Designing an antibody Fv against a DUF559 domain-containing protein

A tryptophan sits on a strand of our target, a DUF559 domain-containing protein, in a site that also takes in a glycine-containing loop and helices bearing charged and hydrophobic side chains. Every structure here, and every gain, loss or tie, is a computational estimate rather than a measurement.

The target: MSTHEKLLTADNPILRQRAKAMRQEMSEAEAKLWQHLRAGRLNGYKFRRQQPMGNYIVDFMCVTPKLIVEADGGQHAEQAGYDHARTAYLNSLSFTVLRFWDHEILQQTNDVLTEILRVLQELEKQAAQAD

The starting Fv: VH: QVQLQQSDAELVKPGASVKISCKASGYDLTSRSMHWVKQKPEQGLEWIGYIFLLTGSTKYNEKFKGKATLTADKSSSTAYMQLNSLTSEDSAVYFCKMSPQDYWGQGTTLTVSS VL: DIVMTQSQKFMSTSLGNRVSVTCKASQNINNALAWFQQKPGQSPKTLIYSASSRFSGVPDRFTGSGSGTDFTLTINNVQSEDLAEYFCQQHYQYPYTFGGGTKLEIK

The predicted pose of the binder on its target:
């Protein structure tokens, strides 16, 4: 079983059920961003939404390169300790995390997409050089 | 646990330049943007711009183009703001602020005296 | 640029009262408005974003309301620690802009 498969099959059935429900009830910002990320629409990069990873659910995940994109609307904001632990866990799996306010996604969409693409391309460049 | 530590207060002469730093600690913040805000006593707040720490991408308030230059060192999670051609109008407290979270630096007081 | 106006520069109240701080935008900004608190000698702190959403850790006696051009921060059951200056900020479009501030005094 690959490391990716182990991450995606974390033993938390309540978390998996919650992620499935969240995929049915996206916020306006999440929905707008997903419309630009789905089906490889951002330069062919493949994203999944509301994916369980360990004890967490991430908004958008690209596995190759490893990037997580989060839409932060305050109602998704956690206590500082939780946020630190979540980010540390995701980084320990070699994921880079990008965070944007819901307002940035809704009001400055092109700037957000440009930054996501720039990070994806930089991550691919770094991976090619490490080979 | 996240802290933004800004460089110490500066006293400089008109015409000089200054570089203010903002170091993020607590966890890796390179995936975030750093905003800069100017506050003059009794006059309120002005947004200067932002920089993404990972890529160096910037956005500026047009009022501050040519006055302020934003840079970042992603390996140390440190953002910098250089202010050029200083005048008394640049005397203020300057704050860095992480986005989307609500972490602020302690402020850096800049005094430009003739 | 979008001009944010806080017409009340000073407000005075007593402990336990309700106060309202107002903010007017020079154009429609939908709900893209934040409220900040700045206590003397301190950095600003976000209270409200998206007009009415409280930031994590902010007491529920702070509420935000309004949309379009007219916005209100309401502080219920005012406490002594609420002595501060309050700023609105639009985040609808660049450059982000702030209101002039409202200083709350407690007597």
């Amino acid at each position: 079983m690959s490391t990716h498969e182990k991450l995606l099959t974390a033993d938390n059935p309540i978390l998996r059920q919650r992620a499935k429900a969240m995929r049915q009830e996206m916020s306006e910002a999440e929905a707008k961003l997903w419309q630009h990320l789905r089906a490889g629409r951002l330069n062919g990069y493949k994203f999944r939404r509301q994916q369980p990873m360990g004890n967490y659910i991430v908004d958008f995940m690209c596995v190759t390169p490893k990037l997580i994109v989060e839409a932060d609307g305050g109602q998704h904001a956690e206590q500082a300790g939780y946020d630190h632990a979540r980010t540390a866990y995701l980084n320990s799996l070699s994921f880079t995390v990008l965070r944007f306010w819901d307002h940035e996604i809704l009001q400055q969409t092109n700037d957000v997409l440009t930054e996501i693409l720039r990070v994806l391309q930089e991550l691919e460049k770094q991976a090619a050089q490490a080979d | 646990q996240v802290q933004l530590q800004q460089s110490d207060a500066e006293l400089v002469k008109p015409g000089a330049s200054v570089k203010i730093s903002c170091k993020a600690s607590g966890y890796d913040l390179t995936s975030r943007s750093m905003h800069w805000v100017k506050q003059k006593p009794e006059q309120g707040l002005e947004w200067i711009g932002y920089i993404f720490l990972l890529t160096g991408s910037t956005k500026y308030n047009e009022k501050f183009k040519g006055k302020a230059t934003l840079t970042a060192d992603k390996s140390s999670s440190t953002a910098y703001m250089q202010l050029n051609s200083l005048t008394s109008e640049d005397s203020a407290v300057y704050f860095c602020k992480m986005s989307p979270q609500d972490y602020w630096g302690q402020g850096t007081t800049l005094t430009v005296s003739s | 640029d979008i001009v944010m106006t806080q017409s009340q520069k000073f407000m005075s109240t007593s402990l336990g009262n309700r106060v309202s701080v107002t903010c007017k935008a020079s154009q429609n900004i939908n709900n893209a408005l934040a409220w900040f608190q700045q206590k003397p000698g301190q950095s600003p702190k976000t209270l409200i974003y998206s007009a009415s959403s409280r930031f994590s850790g902010v007491p529920d006696r702070f509420t935000g309301s309004g949309s379009g051009t007219d916005f209100t921060l309401t502080i219920n059951n005012v406490q002594s620690e609420d002595l501060a200056e309050y700023f609105c900020q639009q985040h609808y479009q660049y450059p982000y802009t702030f209101g002039g501030g409202t200083k709350l005094e407690i007597k």

Binder residues are marked HC (heavy chain) or LC (light chain), and unmarked residues belong to the target. Numbering runs sequentially along each chain.

1. HC Tyr27 rests against His84, and HC Phe52 against Phe100 and Glu115. Do HC Y27L and HC F52N strengthen the hold on the target? No, predicted binding gets far weaker. The variant cannot be placed reliably. Losing two aromatic faces is a plausible cause, though we cannot separate their effects.

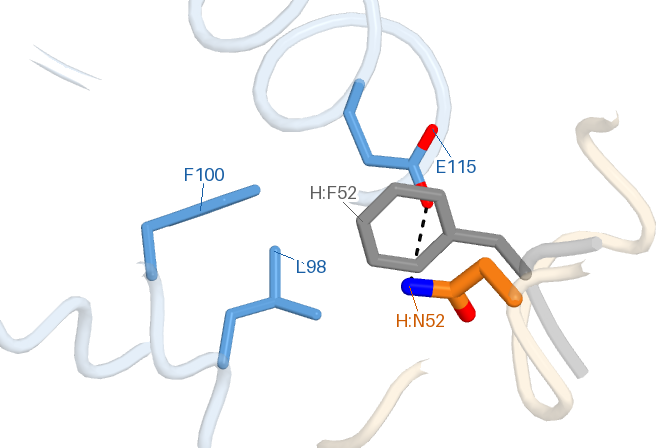
HC F52N, with the old side chain gray, the new one orange, and target residues Leu98, Phe100 and Glu115 blue. Throughout, dashed lines are the polar contacts of just the one model drawn; the description keeps to bonds found in a majority of the models.

2. HC Tyr27 meets His84, while HC Lys59 forms a salt bridge with Asp111. So, HC Y27N with HC K59N: good idea or bad? Bad, as modelled binding drops steeply. No dependable pose emerges, perhaps because a short, neutral asparagine replaces neither a ring nor a charge.

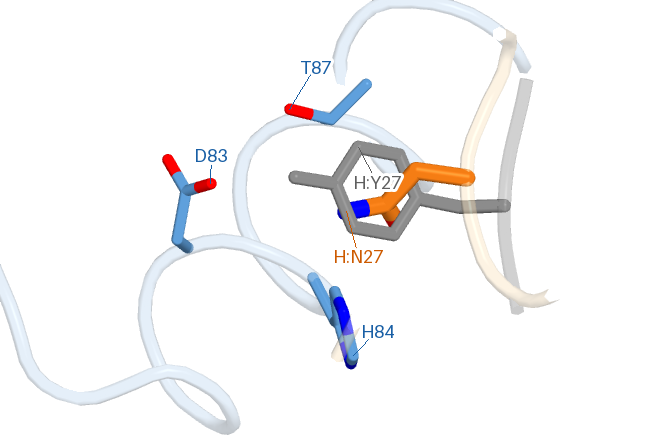
HC Y27N, laid onto the earlier design's pose, near Asp83, His84 and Thr87.

3. HC Tyr27 lies on His84, and LC Tyr49 leans on Gly74 while hydrogen-bonding to the backbone of Gly73 and Gly74. Do HC Y27F and LC Y49W leave binding intact? Yes, it is predicted to be essentially untouched, and the starting design stays. HC Phe27 contacts Asp83 and His84, LC Trp49 rests on Gly73, and LC Ser56 reaches Ala77. Both hydroxyls seem dispensable when rings remain, although one mutation could be offsetting the other.

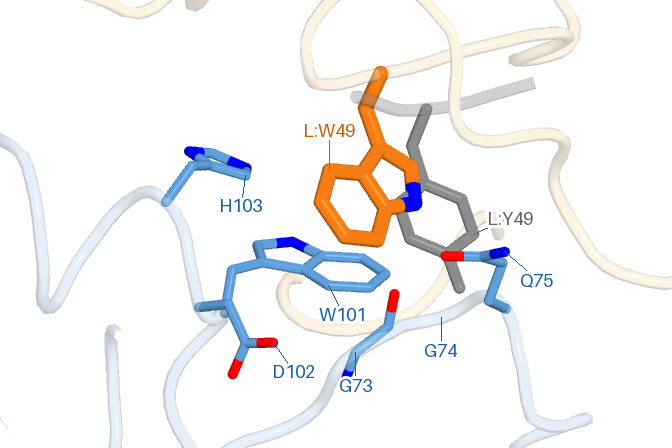
LC Y49W beside Gly73, Gly74, Trp101 and His103.

4. In CDR-H3, HC Ser99 hydrogen-bonds to Trp101, and HC Tyr103 grazes Ala80. Is HC S99F with HC Y103F predicted to improve on the best design so far? No, it is a long step backward, with no trustworthy pose. Phenylalanine cannot make serine's hydrogen bond and may crowd the tryptophan, making HC S99F the likelier suspect.

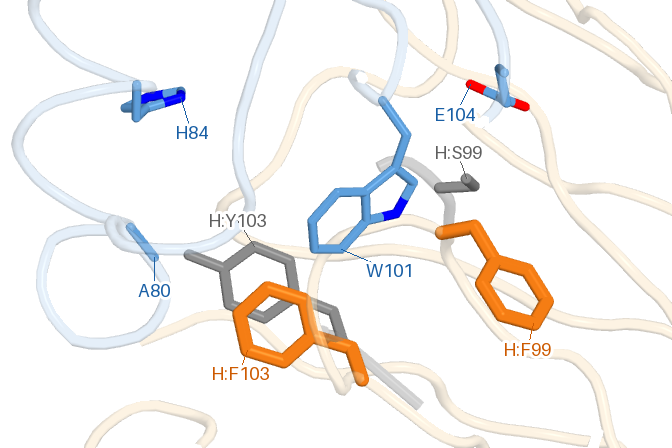
HC S99F and HC Y103F with Ala80, His84, Trp101 and Glu104.

5. In CDR-H2, HC Phe52 covers Phe100 and Glu115, and HC Ser57 hydrogen-bonds to Glu115 and Arg118. How would you classify HC F52A with HC S57D: enhancing, neutral or detrimental? Strongly detrimental, by prediction. The binding geometry is uncertain, but alanine could leave a hollow, and aspartate could repel Glu115.

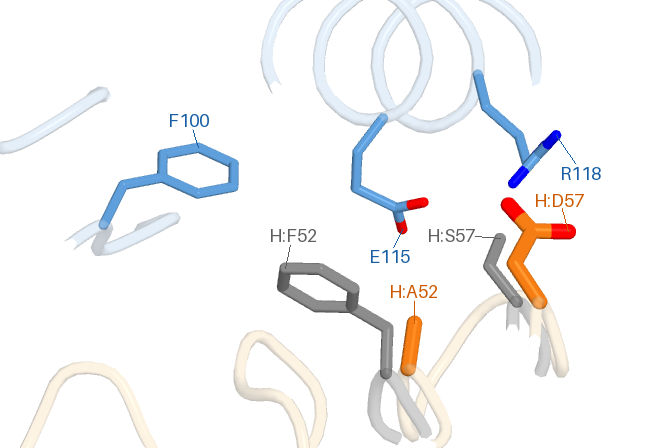
HC S57D and HC F52A, laid onto the earlier design's pose, with Phe100, Glu115 and Arg118.

6. HC Tyr27 sits against His84, while HC Asp28 only brushes Thr87 and Asn91. Do HC Y27K and HC D28V tighten the grip? No, computed binding weakens. The model settles on no clear arrangement, so we can only suspect that a flexible lysine stands in poorly for a flat ring.

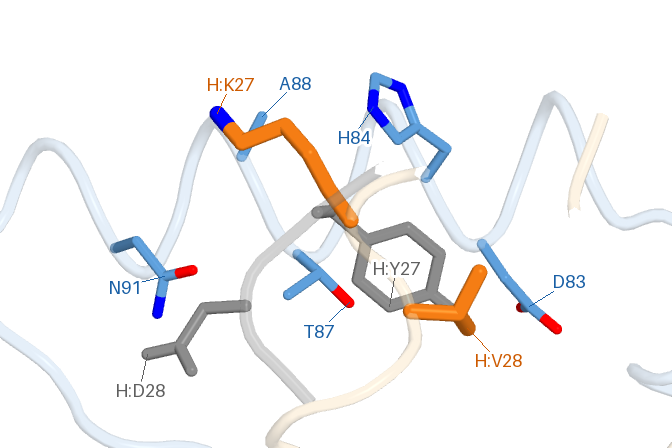
HC Y27K and HC D28V near Asp83, His84, Thr87 and Asn91.

7. In CDR-H1, HC Tyr27 contacts His84, and HC Ser31 makes a backbone-to-backbone hydrogen bond with Arg99. Is HC Y27S with HC S31F a good idea or a bad one? A bad one, since expected affinity falls sharply. There is no reliable structure to inspect. Ring loss at HC 27 fits the earlier pattern, and bulk at HC 31 may disturb the backbone pairing.

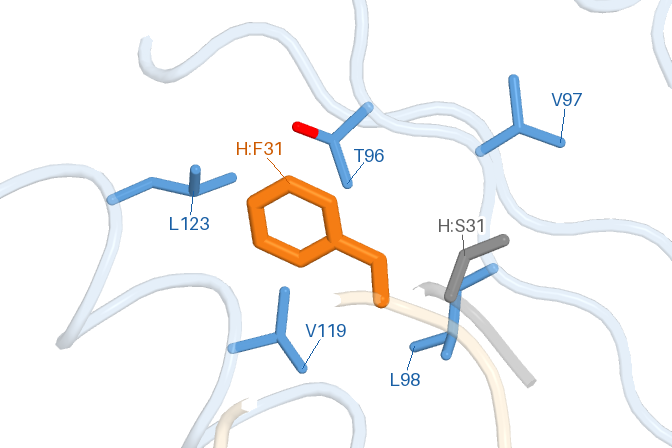
HC S31F with Thr96, Val97, Leu98, Val119 and Leu123.

8. HC Pro100 nestles among Asp72, Arg99, Phe100 and Trp101, its backbone hydrogen-bonding to the tryptophan, while HC Tyr103 skims Ala80. Does binding survive HC P100R with HC Y103V? No, it is predicted to be badly impaired, and the pose is unresolved. A long arginine probably fits poorly in proline's compact niche, especially beside the positive Arg99.

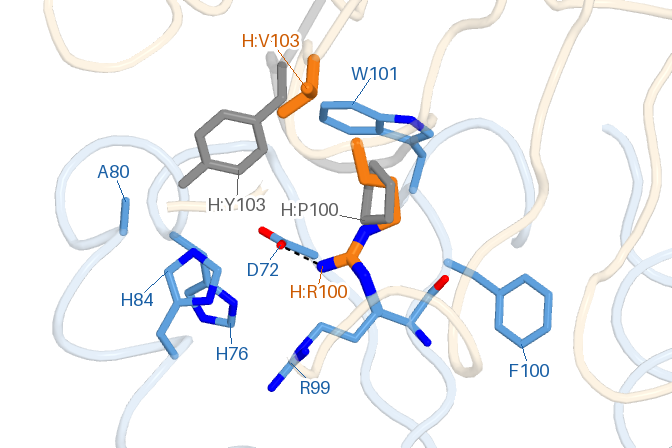
HC P100R and HC Y103V with Asp72, Ala80, Arg99, Phe100 and Trp101.

9. HC Thr55 hydrogen-bonds to Glu115 and presses on it and Arg118, while HC Gln101 hydrogen-bonds to Asp72. Would you expect HC T55S with HC Q101M to beat the best design so far? It is a predicted improvement, and both mutations carry forward. HC Ser55 keeps the hydrogen bond without the packing, and HC Met101 gives up Asp72 for glancing contact with Asp83 and Trp101. Elsewhere, HC Tyr27 gains Ala80 and LC Ser56 hydrogen-bonds to Glu78. The mutated residues' own contacts do not explain the gain.

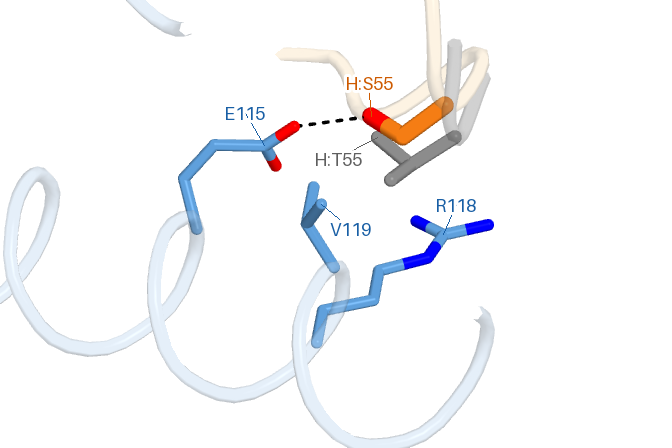
HC T55S beside Glu115, Arg118 and Val119.

10. HC Arg32 forms salt bridges with Asp72 and Asp83 but lies against the like-charged Arg99; LC Ser53 has no lasting contact. Is HC R32H with LC S53L enhancing, neutral or detrimental? Enhancing, in the model, and both are kept. HC His32 stays against Arg99 without the salt bridges, while LC Leu53 finds no steady partner. HC Phe52 adds Leu98, and HC Met101 settles onto Asp83. A largely neutral histidine may relieve enough repulsion to repay the lost bridges.

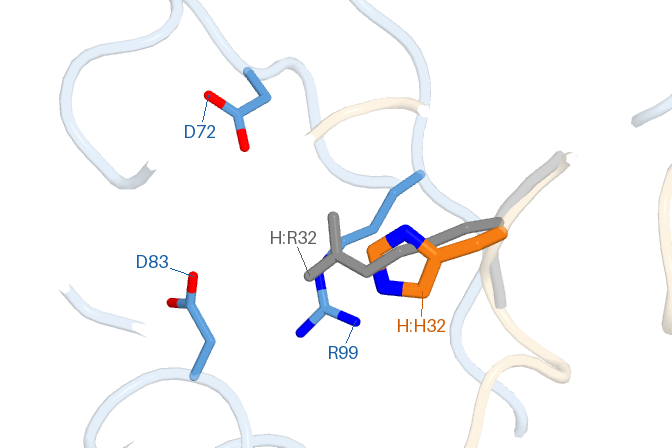
HC R32H among Asp72, Asp83 and Arg99.

11. HC Leu54 touches Thr96 and Val119, and LC Phe55 lies against Gly74, Ala77 and Trp101. Do HC L54F and LC F55L leave binding intact? Yes, and they are predicted to improve it, so both join the design. HC Phe54 keeps both partners and extends to Leu123, whereas LC Leu55 merely brushes Gly74 and Trp101. HC Ser99 gains a hydrogen bond to Glu104, LC Tyr49 trades packing on Gly74 for Trp101 and His103, and HC Phe52 loses Leu98. Fuller coverage of the hydrophobic patch may help, as may the rearrangement around Trp101.

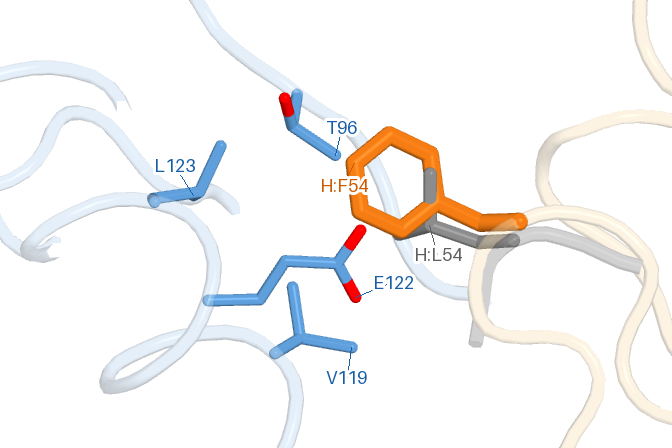
HC L54F with Thr96, Val119, Glu122 and Leu123.

12. HC Ser31 fits against Val97 and Arg99, pairing with the latter's backbone, and LC Leu53 now grazes Gln75. Is HC S31N with LC L53M a predicted advance on the best design so far? No, it is a large setback. HC Asn31 keeps the pairing and adds a hydrogen bond to the Val97 backbone, but stops packing against Arg99; LC Met53 still only grazes Gln75. HC Pro100 gains a backbone hydrogen bond to Trp101, while HC Val2 loses Ala80 and LC Tyr49 loses His103. The new bonds apparently fail to repay the lost packing.

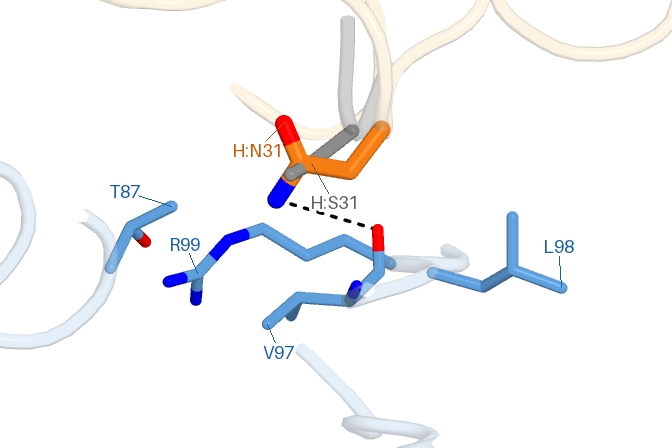
HC S31N beside Thr87, Val97, Leu98 and Arg99.

13. HC Met101 rests on Ala80 and Asp83, while LC His91 contacts His103 and hydrogen-bonds through its backbone to Gln108. Do HC M101L and LC H91R strengthen the hold? No, computed binding is much weaker. HC Leu101 shifts to Gln75, and LC Arg91 keeps His103 but loses the Gln108 bond. Some contacts appear, including LC Tyr92 on Gln107, but HC Ser99 loses Glu104, HC Val2 loses Ala80 and LC Tyr49 loses His103. Either leucine's branching or arginine's length and charge could be upsetting the fit.

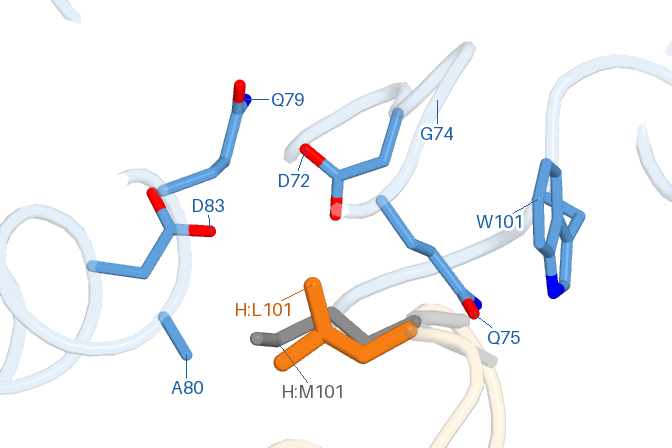
HC M101L with Gln75, Ala80, Asp83 and Trp101.

14. HC Phe52 still covers Phe100 and Glu115, and HC Tyr103 just reaches Ala80. What about HC F52E with HC Y103D, good idea or bad? Bad, for predicted affinity plunges and no convincing pose remains. Glutamate would put a negative charge beside Glu115, but asparagine and alanine variants also fare badly, so the missing ring may be the common cause.

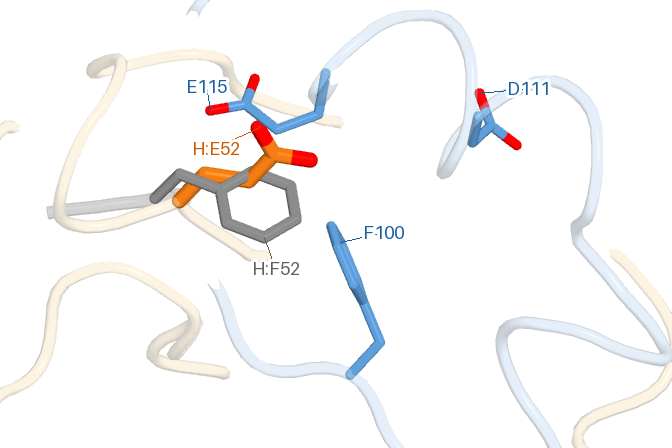
HC F52E, laid onto the earlier design's pose, near Phe100, Asp111 and Glu115.

15. HC Ser99 hydrogen-bonds to Trp101 and Glu104, while LC Gln93 lightly touches Gln108. Do HC S99G and LC Q93T preserve binding? No, modelled binding is severely impaired. HC Gly99 loses both bonds, and LC Thr93 remains marginal at Gln108. HC His32 gains Trp101 and HC Pro100 swaps Asp72 for His103, while HC Ser31 loses Val97 and HC Val2 loses Ala80. Since variants with larger and smaller residues at HC 99 both suffer, the serine hydroxyl probably matters.

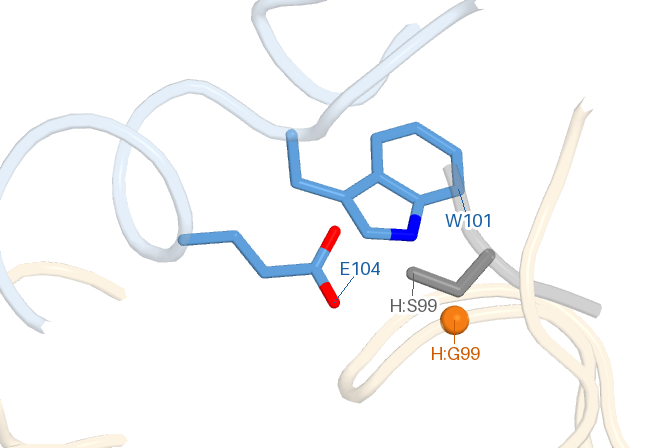
HC S99G beside Trp101 and Glu104.

The best design overall is variant 11, predicted to be far better than the start and modelled with a confident interface. It carries HC R32H, HC L54F, HC T55S, HC Q101M, LC S53L and LC F55L.

Its sequence: VH: QVQLQQSDAELVKPGASVKISCKASGYDLTSHSMHWVKQKPEQGLEWIGYIFLFSGSTKYNEKFKGKATLTADKSSSTAYMQLNSLTSEDSAVYFCKMSPMDYWGQGTTLTVSS VL: DIVMTQSQKFMSTSLGNRVSVTCKASQNINNALAWFQQKPGQSPKTLIYSASLRLSGVPDRFTGSGSGTDFTLTINNVQSEDLAEYFCQQHYQYPYTFGGGTKLEIK

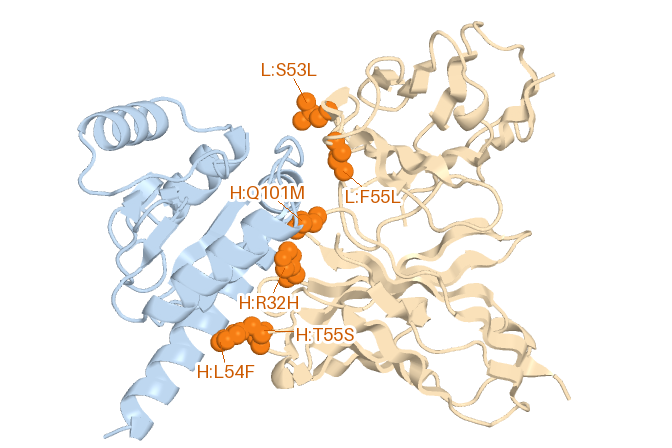
The final complex, with the target pale blue, the binder pale orange, and side chains that differ from the start as orange spheres.

What, then, does this target want? Mutations come in pairs here, so each preference is an inference. Around Arg99, Phe100 and Trp101, the predictions favor compact residues: HC Ser31 pairing with the strand, HC Pro100 fitting against it, and HC Ser99 bonding to Trp101 and Glu104. They favor aromatic rings at HC 27 against His84, HC 52 against Phe100, and HC 54 over Val119 and Leu123, along with histidine at HC 32 and methionine at HC 101.

The favored design also keeps small hydroxyl side chains at HC 55 and HC 57 for Glu115, HC Lys59 for Asp111, a ring at LC 49 by the glycine loop, and LC His91 by His103 and Gln108. The predictions argue against removing the rings at HC 27 and HC 52, enlarging the compact residues, stripping the hydroxyl from HC 99, or placing like charges beside Arg99 and Glu115.